# Antibody Fv mutations against a bacterial helix-turn-helix protein

The target is a bacterial helix-turn-helix domain-containing protein.

Target sequence: MEVTLLDINMSNINDVERWISLEEIAKHVGCSKDTIRAWIKKGTIPYHKVGRMYKFKISEVDAWIESGQSADADK

Starting Fv, numbered sequentially along each chain: VH: DVQLVESGGGLVQPGGSRKLSCAASGFNYRLFEMHWVRQAPEKGLEWVAYISQDGDEKYYADTVKGRFTISRDNPKNTLFLQMTSLRSEDTAMYYCARAYRGGLRPYGRMSVWGAGTTVTVSS VL: DIQLTQSPASLAVSLGQRVTISCRASESVYYNGNNLLQWYQQKPGQPPKLLIYAASRLQSGVPARFSGSGSGTDFSLNIHPVEEDDIAMYFCQQTVRNPLTFGGGTKLEIK

The predicted pose of the binder on its target:
Amino acid sequence: MEVTLLDINMSNINDVERWISLEEIAKHVGCSKDTIRAWIKKGTIPYHKVGRMYKFKISEVDAWIESGQSADADK
Amino acid sequence: DVQLVESGGGLVQPGGSRKLSCAASGFNYRLFEMHWVRQAPEKGLEWVAYISQDGDEKYYADTVKGRFTISRDNPKNTLFLQMTSLRSEDTAMYYCARAYRGGLRPYGRMSVWGAGTTVTVSS
Amino acid sequence: DIQLTQSPASLAVSLGQRVTISCRASESVYYNGNNLLQWYQQKPGQPPKLLIYAASRLQSGVPARFSGSGSGTDFSLNIHPVEEDDIAMYFCQQTVRNPLTFGGGTKLEIK
């Protein structure tokens, strides 16, 4: 998984969306890291697991928030 | 379903007051900036007011500054526009719109709009 | 304030043709790698509907016959092929600077 992430990082950024860290996605959304962790625990936020790490695509998380699916995550 | 529903419009005399509401449902309201946008009969769109996700930042169009106040109640998923000293040129359809800021940008795109509520200011 | 000038003010085209609507900003709408320029469609009696954001990104659920292009101050909305359902007003909008502003609108009709 970590080797795959390094291989992805060699690709053309314009053609492939970066996978970002939990801290980065929390800053992007404007919430705490603990909120992101709670969403992961509920299995509702779209994420990618690379070894022990959670990675995120901004486009997937933004779509999930815009769709309204994130409302269920805070229940 | 993601939905915004405005209410509180109607006929009001010049100099009068009116408070509009916008009820949000089907999405995580606290994550969104909110706007009021108005449209006079057979005219274009005019941005009226902005409020940040937590309500700490508020901005107004010059045409309404000092007369209109935007506010939100996040626990109740509700947006408000308090209008005072109303004038005939305030006659319009009033829309609420949500915007997801996502990342470090000044303002988000207005991805969902309500159906609007009409305010008519007439003698 | 950033003023947005749309052209044409109105146009009529045949079904299946290509439409290009222009939006020119008085100042750049570029911010931190993105052109913060949106396009909205408004059908009679309805609220605006977001079509394009960040100049060229298609909003979810919007048909691919809509596209946006441009950068800095000059932007276009393209519709191809035009369908009867596209009869509407079209507005551009900038979100780079307060006050947020819209273009004056372009009315699209079918001949």

All structures and effects on binding described here come from computation, with no experimental measurement behind them.

## 1. Heavy-chain R105T and R109M

Both mutations lie in CDR-H3, where Arg105 has no stable target contact and Arg109 forms a salt bridge with target Glu66. The variant ranks far higher than the starting design and becomes the parent.

Thr105 packs against target His28 and hydrogen-bonds to Asp62, while Met109 only grazes Glu66. Heavy-chain Tyr100 and Leu104 gain hydrogen bonds to His28, and Leu104 meets target Ile58, although Tyr100 stops packing on Glu66. A small polar residue at 105 may let the loop settle closer, but neither mutation is tested alone.

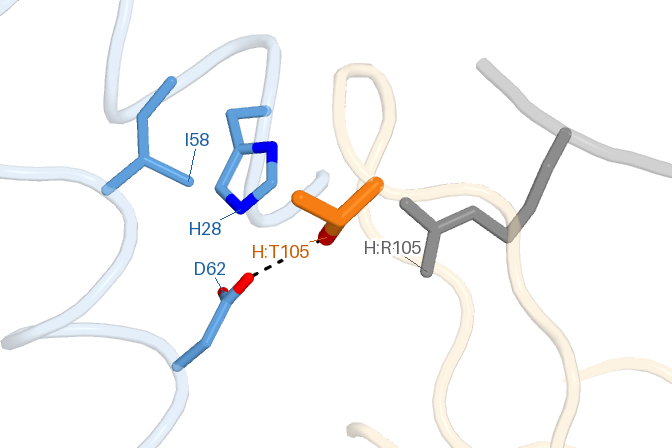
Heavy-chain R105T near target His28, Ile58 and Asp62, with the old binder overlaid on the new pose (old side chain gray, new orange, target residues blue). Each close-up shows one of several predicted models, with close polar atoms joined by dashes; the description keeps to bonds found in a majority of the models.

## 2. Heavy-chain T105Y and M109R

This round replaces Thr105, which contacts target His28 and Asp62, and Met109, which skims Glu66. The result ranks far below the parent.

Arg109 recovers its salt bridge, but Tyr105 finds no lasting partner. The bridge apparently cannot make up for losing threonine's packing and hydrogen bond.

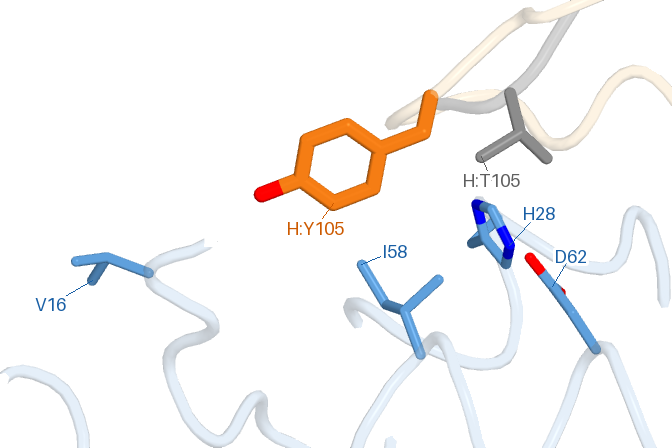
Heavy-chain T105Y with target Val16, His28, Ile58 and Asp62.

## 3. Heavy-chain Y100D and M109V

Tyr100 hydrogen-bonds to target His28 and Asp62 and packs against Asp62 and Ile65; Met109 is peripheral. Mutating both gives a far lower rank.

No reliable binding pose emerges. Aspartate would put a negative charge near target Asp62 and remove the ring covering Ile65, a plausible cause, though Val109 may contribute.

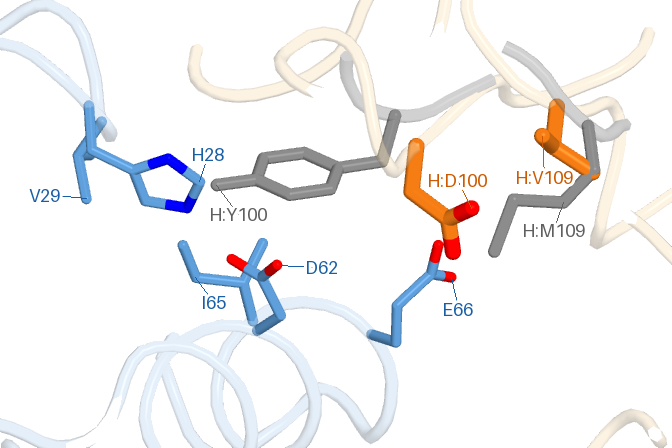
Heavy-chain Y100D and M109V overlaid on the parent's pose, with target His28, Val29, Asp62, Ile65 and Glu66.

## 4. Heavy-chain G103Y and S111H

In CDR-H3, Gly103 uses its backbone to hydrogen-bond with target His28, and Ser111 hydrogen-bonds to Glu66. This pair ranks far lower than the parent.

The complex cannot be modelled with confidence, so there are no contacts to interpret. Histidine may be too large to reproduce serine's bond, but this round cannot separate the mutations.

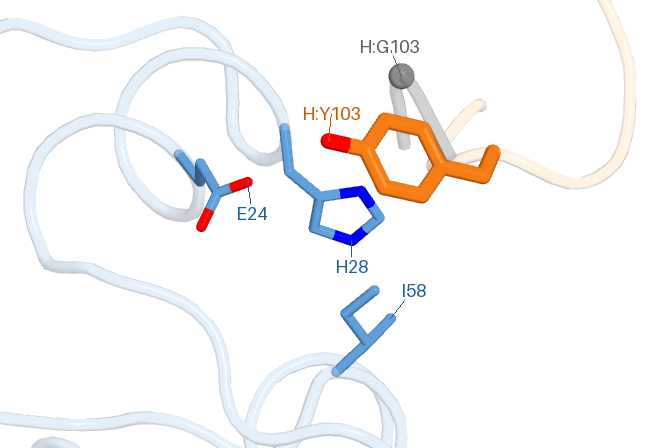
Heavy-chain G103Y overlaid on the parent's pose, with target Glu24, His28 and Ile58.

## 5. Heavy-chain F27Y and L104I

Phe27 in CDR-H1 brushes target Gly68 and Ala71. Leu104 packs against target His28 and Ile58, and its backbone bonds to His28. The variant ranks lower.

Both replacements keep these contacts, but heavy-chain Leu31 leaves target Trp39 and Tyr100 loses its bond to His28. Small changes in shape may be disturbing neighboring residues.

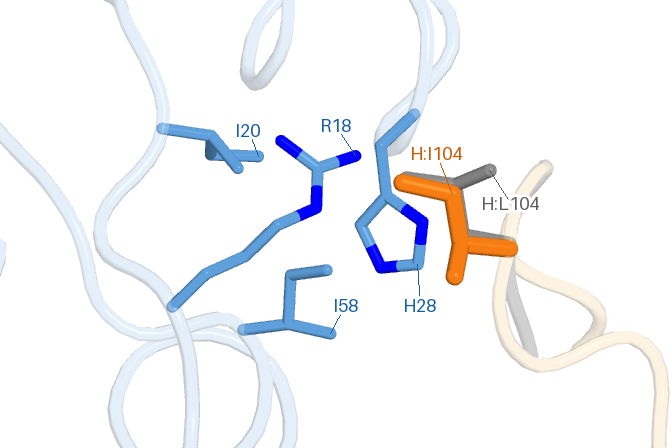
Heavy-chain L104I with target Arg18, Ile20, His28 and Ile58.

## 6. Heavy-chain Y100R and L104Y

Here the mutations replace Tyr100, which contacts target His28, Asp62 and Ile65, and Leu104, which rests on His28 and Ile58. The design ranks higher, and both are carried forward.

Arg100 gives up the His28 bond but forms a salt bridge with Asp62 and still packs on Ile65. Tyr104 retains leucine's contacts and also reaches target Ile20. Charge pairing and broader hydrophobic coverage could each contribute.

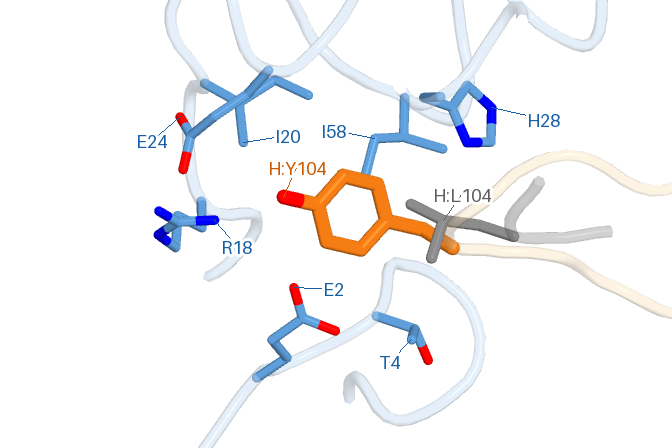
Heavy-chain L104Y with target Glu2, Thr4, Arg18, Ile20, Glu24, His28 and Ile58.

## 7. Heavy-chain N28Y and G102Q

Asn28 in CDR-H1 packs on target Ser70 and hydrogen-bonds to its backbone and to Asp74. Gly102 in CDR-H3 lightly touches target His28. With both mutated, the design ranks far lower.

Heavy-chain Tyr28 packs against target Trp39, Ser70 and Asp74 without asparagine's hydrogen bonds. Gln102 bonds to the backbone of target Lys27, but neighboring Gly103 loses its bonds to His28. The new contacts seem a poor exchange for these polar anchors.

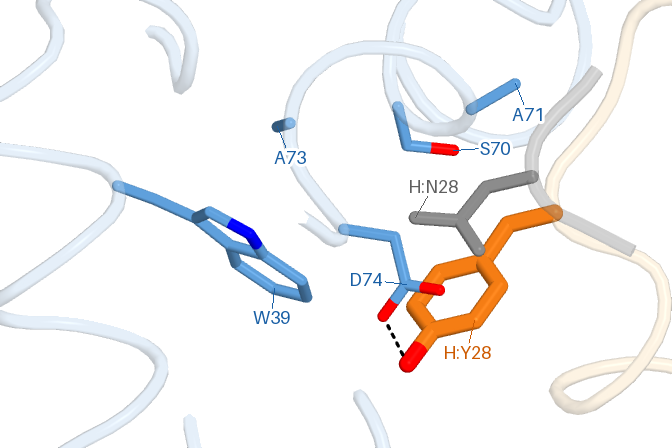
Heavy-chain N28Y with target Trp39, Ser70, Ala71, Ala73 and Asp74.

## 8. Heavy-chain G103S and Y107F

Gly103 supplies backbone bonds to target His28, whereas Tyr107, also in CDR-H3, has no consistent target contact. The parent ranks far higher than this variant.

The pose moves, and neither new residue engages the target. Heavy-chain Tyr104 also loses its hold on target Ile20 and His28. The loop's detachment from His28 probably explains the drop, though either mutation could trigger it.

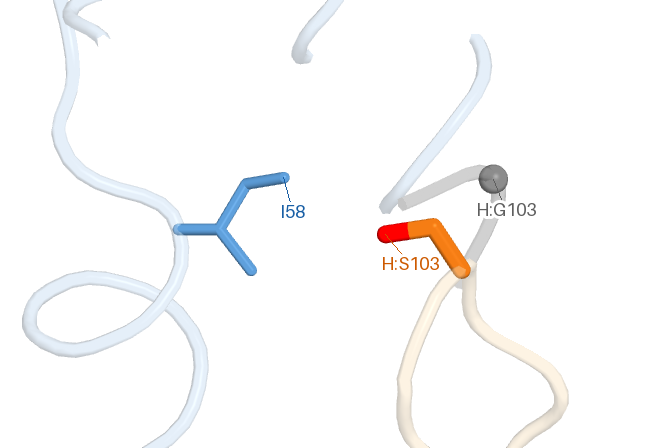
Heavy-chain G103S near target Ile58, with the old binder overlaid on the new pose.

## 9. Heavy-chain R30K and G102S

Arg30 in CDR-H1 forms a salt bridge with target Asp74, and Gly102 sits at the edge of target His28. These substitutions rank far lower.

Lys30 keeps the charge but not the bridge, and Ser102 merely brushes target Asp62. In the altered pose, heavy-chain Asn28 gains contacts with target Ala71, but Arg100 loses its bridge to Asp62. Losing two charge pairs is the likely cost.

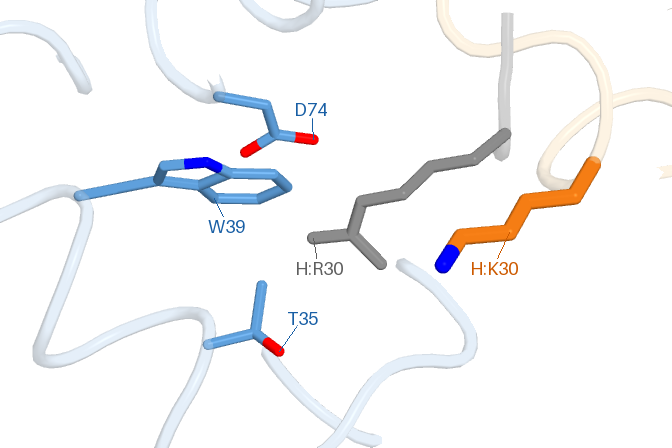
Heavy-chain R30K with target Thr35, Trp39 and Asp74.

## 10. Heavy-chain R100W and Y104K

Arg100 pairs with target Asp62 and packs on Ile65, while Tyr104 covers target Ile20, His28 and Ile58. Replacing both leaves the design ranked far lower.

No dependable pose is found. Tryptophan cannot form the salt bridge, and lysine would bring a charge to a largely hydrophobic patch, so both changes may be costly.

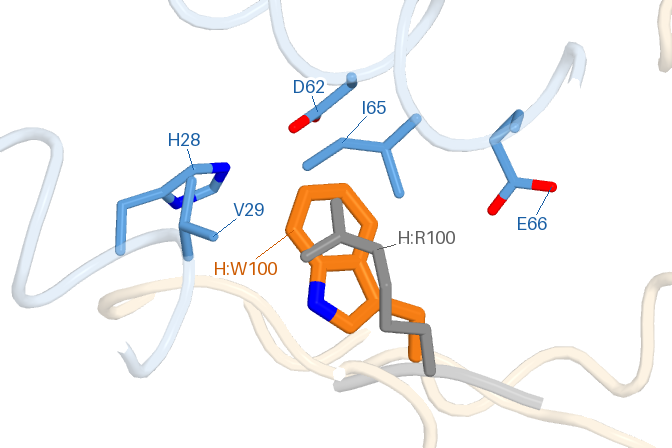
Heavy-chain R100W with target His28, Val29, Asp62, Ile65 and Glu66.

## 11. Heavy-chain T105V and light-chain Y53R

Heavy-chain Thr105 packs on target His28 and bonds to Asp62; light-chain Tyr53 is a framework residue with no persistent target contact. The variant ranks far below the parent.

Neither replacement holds a contact, the binder shifts, and heavy-chain Gly103 and Tyr104 lose their backbone bonds to His28. Valine resembles threonine in shape but lacks its hydroxyl, suggesting that the Asp62 bond helps position the loop. An indirect effect of light-chain Arg53 remains possible.

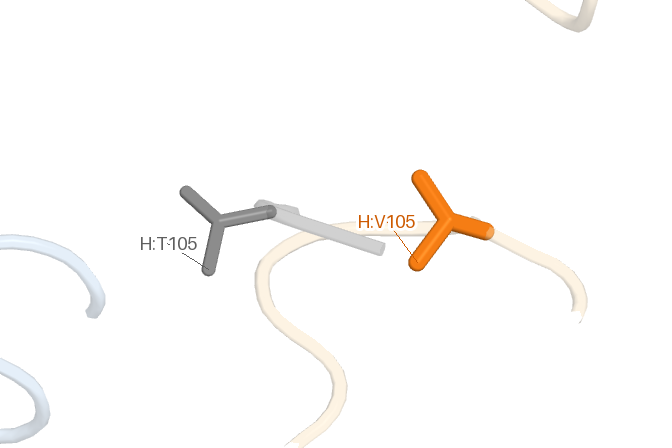
Heavy-chain T105V, with the old binder overlaid on the new pose and no target residue close enough to draw.

## 12. Heavy-chain F27L and Y107K

Phe27 makes only glancing contact with target Gly68 and Ala71, and Tyr107 has no regular partner on the target. A far lower rank follows.

The direct contacts of these positions are unchanged and do not explain the result. The pose shifts, however, and despite new bonds elsewhere, heavy-chain Gly103 and Thr105 lose contacts with target His28. One or both aromatic residues may support the shape of the binding loops.

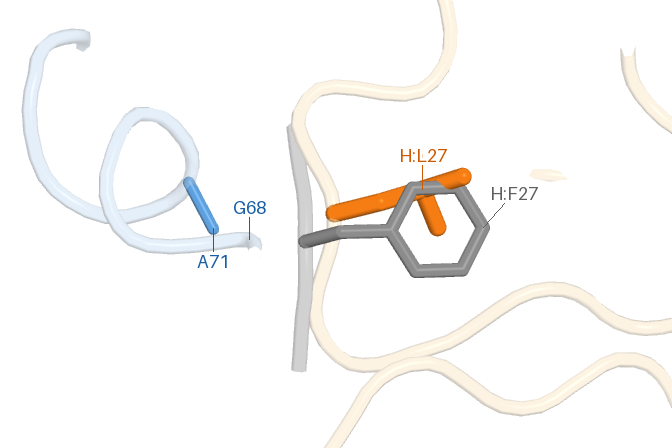
Heavy-chain F27L with target Gly68 and Ala71.

## 13. Heavy-chain G103Y and M109R

Gly103 holds target His28 through backbone bonds alone, and Met109 grazes Glu66. This combination ranks higher and becomes the parent.

Tyr103 preserves those bonds, packs against target Lys27 and His28, and hydrogen-bonds to Lys27. Heavy-chain Tyr104 additionally reaches target Glu24. Arg109 makes only marginal contact with Glu66, so wider coverage of the His28 helix is the likelier explanation, though it is not isolated. The contrast with round 4 suggests that S111H or the earlier parent was responsible there.

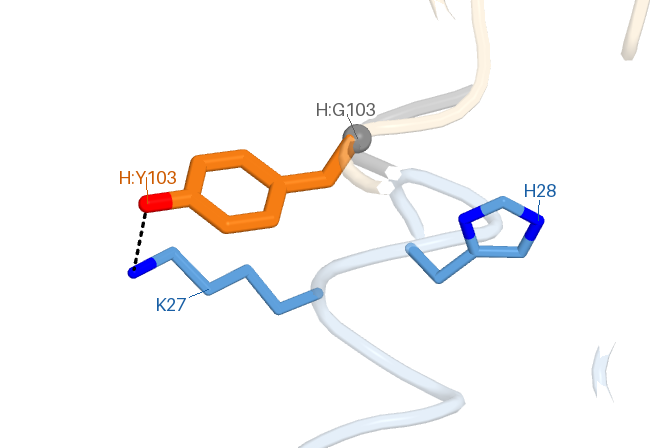
Heavy-chain G103Y with target Lys27 and His28.

## 14. Heavy-chain R100D and Y104F

Arg100 contacts target Asp62 and Ile65, and Tyr104 now spans target Ile20, Glu24, His28 and Ile58. The mutated design ranks far lower.

As in round 3, a variant with Asp100 yields no trustworthy pose. Repulsion from target Asp62 would fit both results, while the effect of removing the Tyr104 hydroxyl remains unresolved.

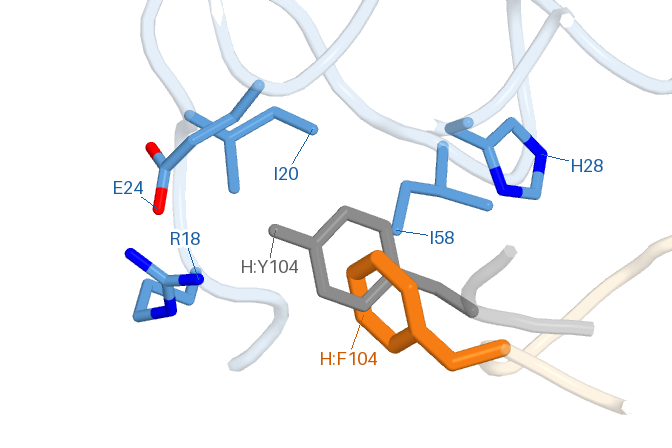
Heavy-chain Y104F with target Arg18, Ile20, Glu24, His28 and Ile58.

## 15. Heavy-chain N28W and R100W

Asn28 hydrogen-bonds to target Ser70 and Asp74, and Arg100 bridges to Asp62 while packing on Ile65. The double tryptophan variant ranks lower than the parent.

Heavy-chain Trp28 packs against target Thr35, Trp39 and Asp74. Trp100 hydrogen-bonds to target Asp62 and packs on it, Ile65 and Glu66. The pose shifts, and heavy-chain Arg30 loses its bridge to Asp74. The added packing apparently does not offset the loss of two salt bridges and asparagine's bonds.

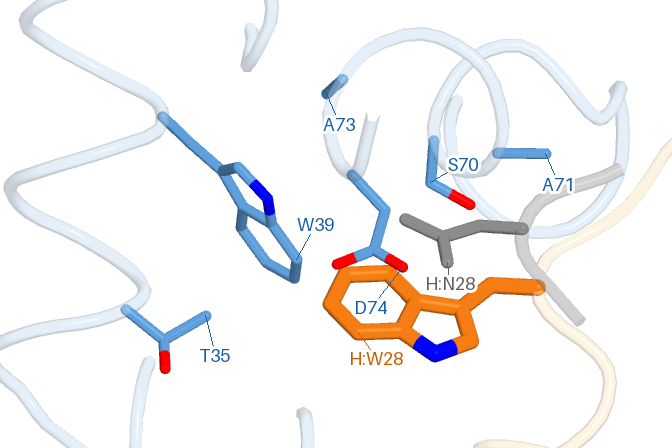
Heavy-chain N28W with target Thr35, Trp39, Ser70, Ala71, Ala73 and Asp74.

## The best design

The round 13 design is the best overall, ranking far higher than the start with a confidently predicted interface. It carries heavy-chain Y100R, G103Y, L104Y and R105T, with position 109 back to arginine.

Final sequence: VH: DVQLVESGGGLVQPGGSRKLSCAASGFNYRLFEMHWVRQAPEKGLEWVAYISQDGDEKYYADTVKGRFTISRDNPKNTLFLQMTSLRSEDTAMYYCARARRGYYTPYGRMSVWGAGTTVTVSS VL: DIQLTQSPASLAVSLGQRVTISCRASESVYYNGNNLLQWYQQKPGQPPKLLIYAASRLQSGVPARFSGSGSGTDFSLNIHPVEEDDIAMYFCQQTVRNPLTFGGGTKLEIK

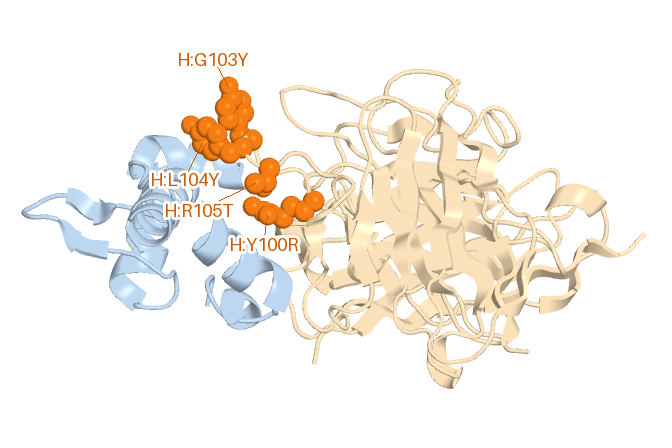
The final complex, with the target pale blue, the binder pale orange and side chains that differ from the start as orange spheres.

## What the predictions favor

The predictions favor a CDR-H3 that joins the target's His28 helix to its Ile58–Glu66 helix. Tyrosines suit heavy-chain positions 103 and 104, keeping backbone bonds to His28 while covering Lys27, Glu24, Ile20 and Ile58. Target Asp62 is best served by arginine at 100, which also packs on Ile65, and a small hydroxyl-bearing threonine at 105. Heavy-chain Arg98 and Ser111 engage target Glu66, whereas a salt bridge from 109 appears dispensable.

In CDR-H1, the preferred arrangement has polar Asn28 bonding to target Ser70 and Asp74, Arg30 pairing with Asp74, and hydrophobic Leu31 and Phe32 against Ile65.

Because the mutations come in pairs, individual penalties are inferred. The results argue against an acidic residue at heavy-chain 100, bulky aromatics at 28 or 105, and replacing Gly102. Even conservative changes, or changes at residues with little target contact such as heavy-chain Phe27 and Tyr107, warrant caution, since they can accompany loss of the predicted bonds to target His28.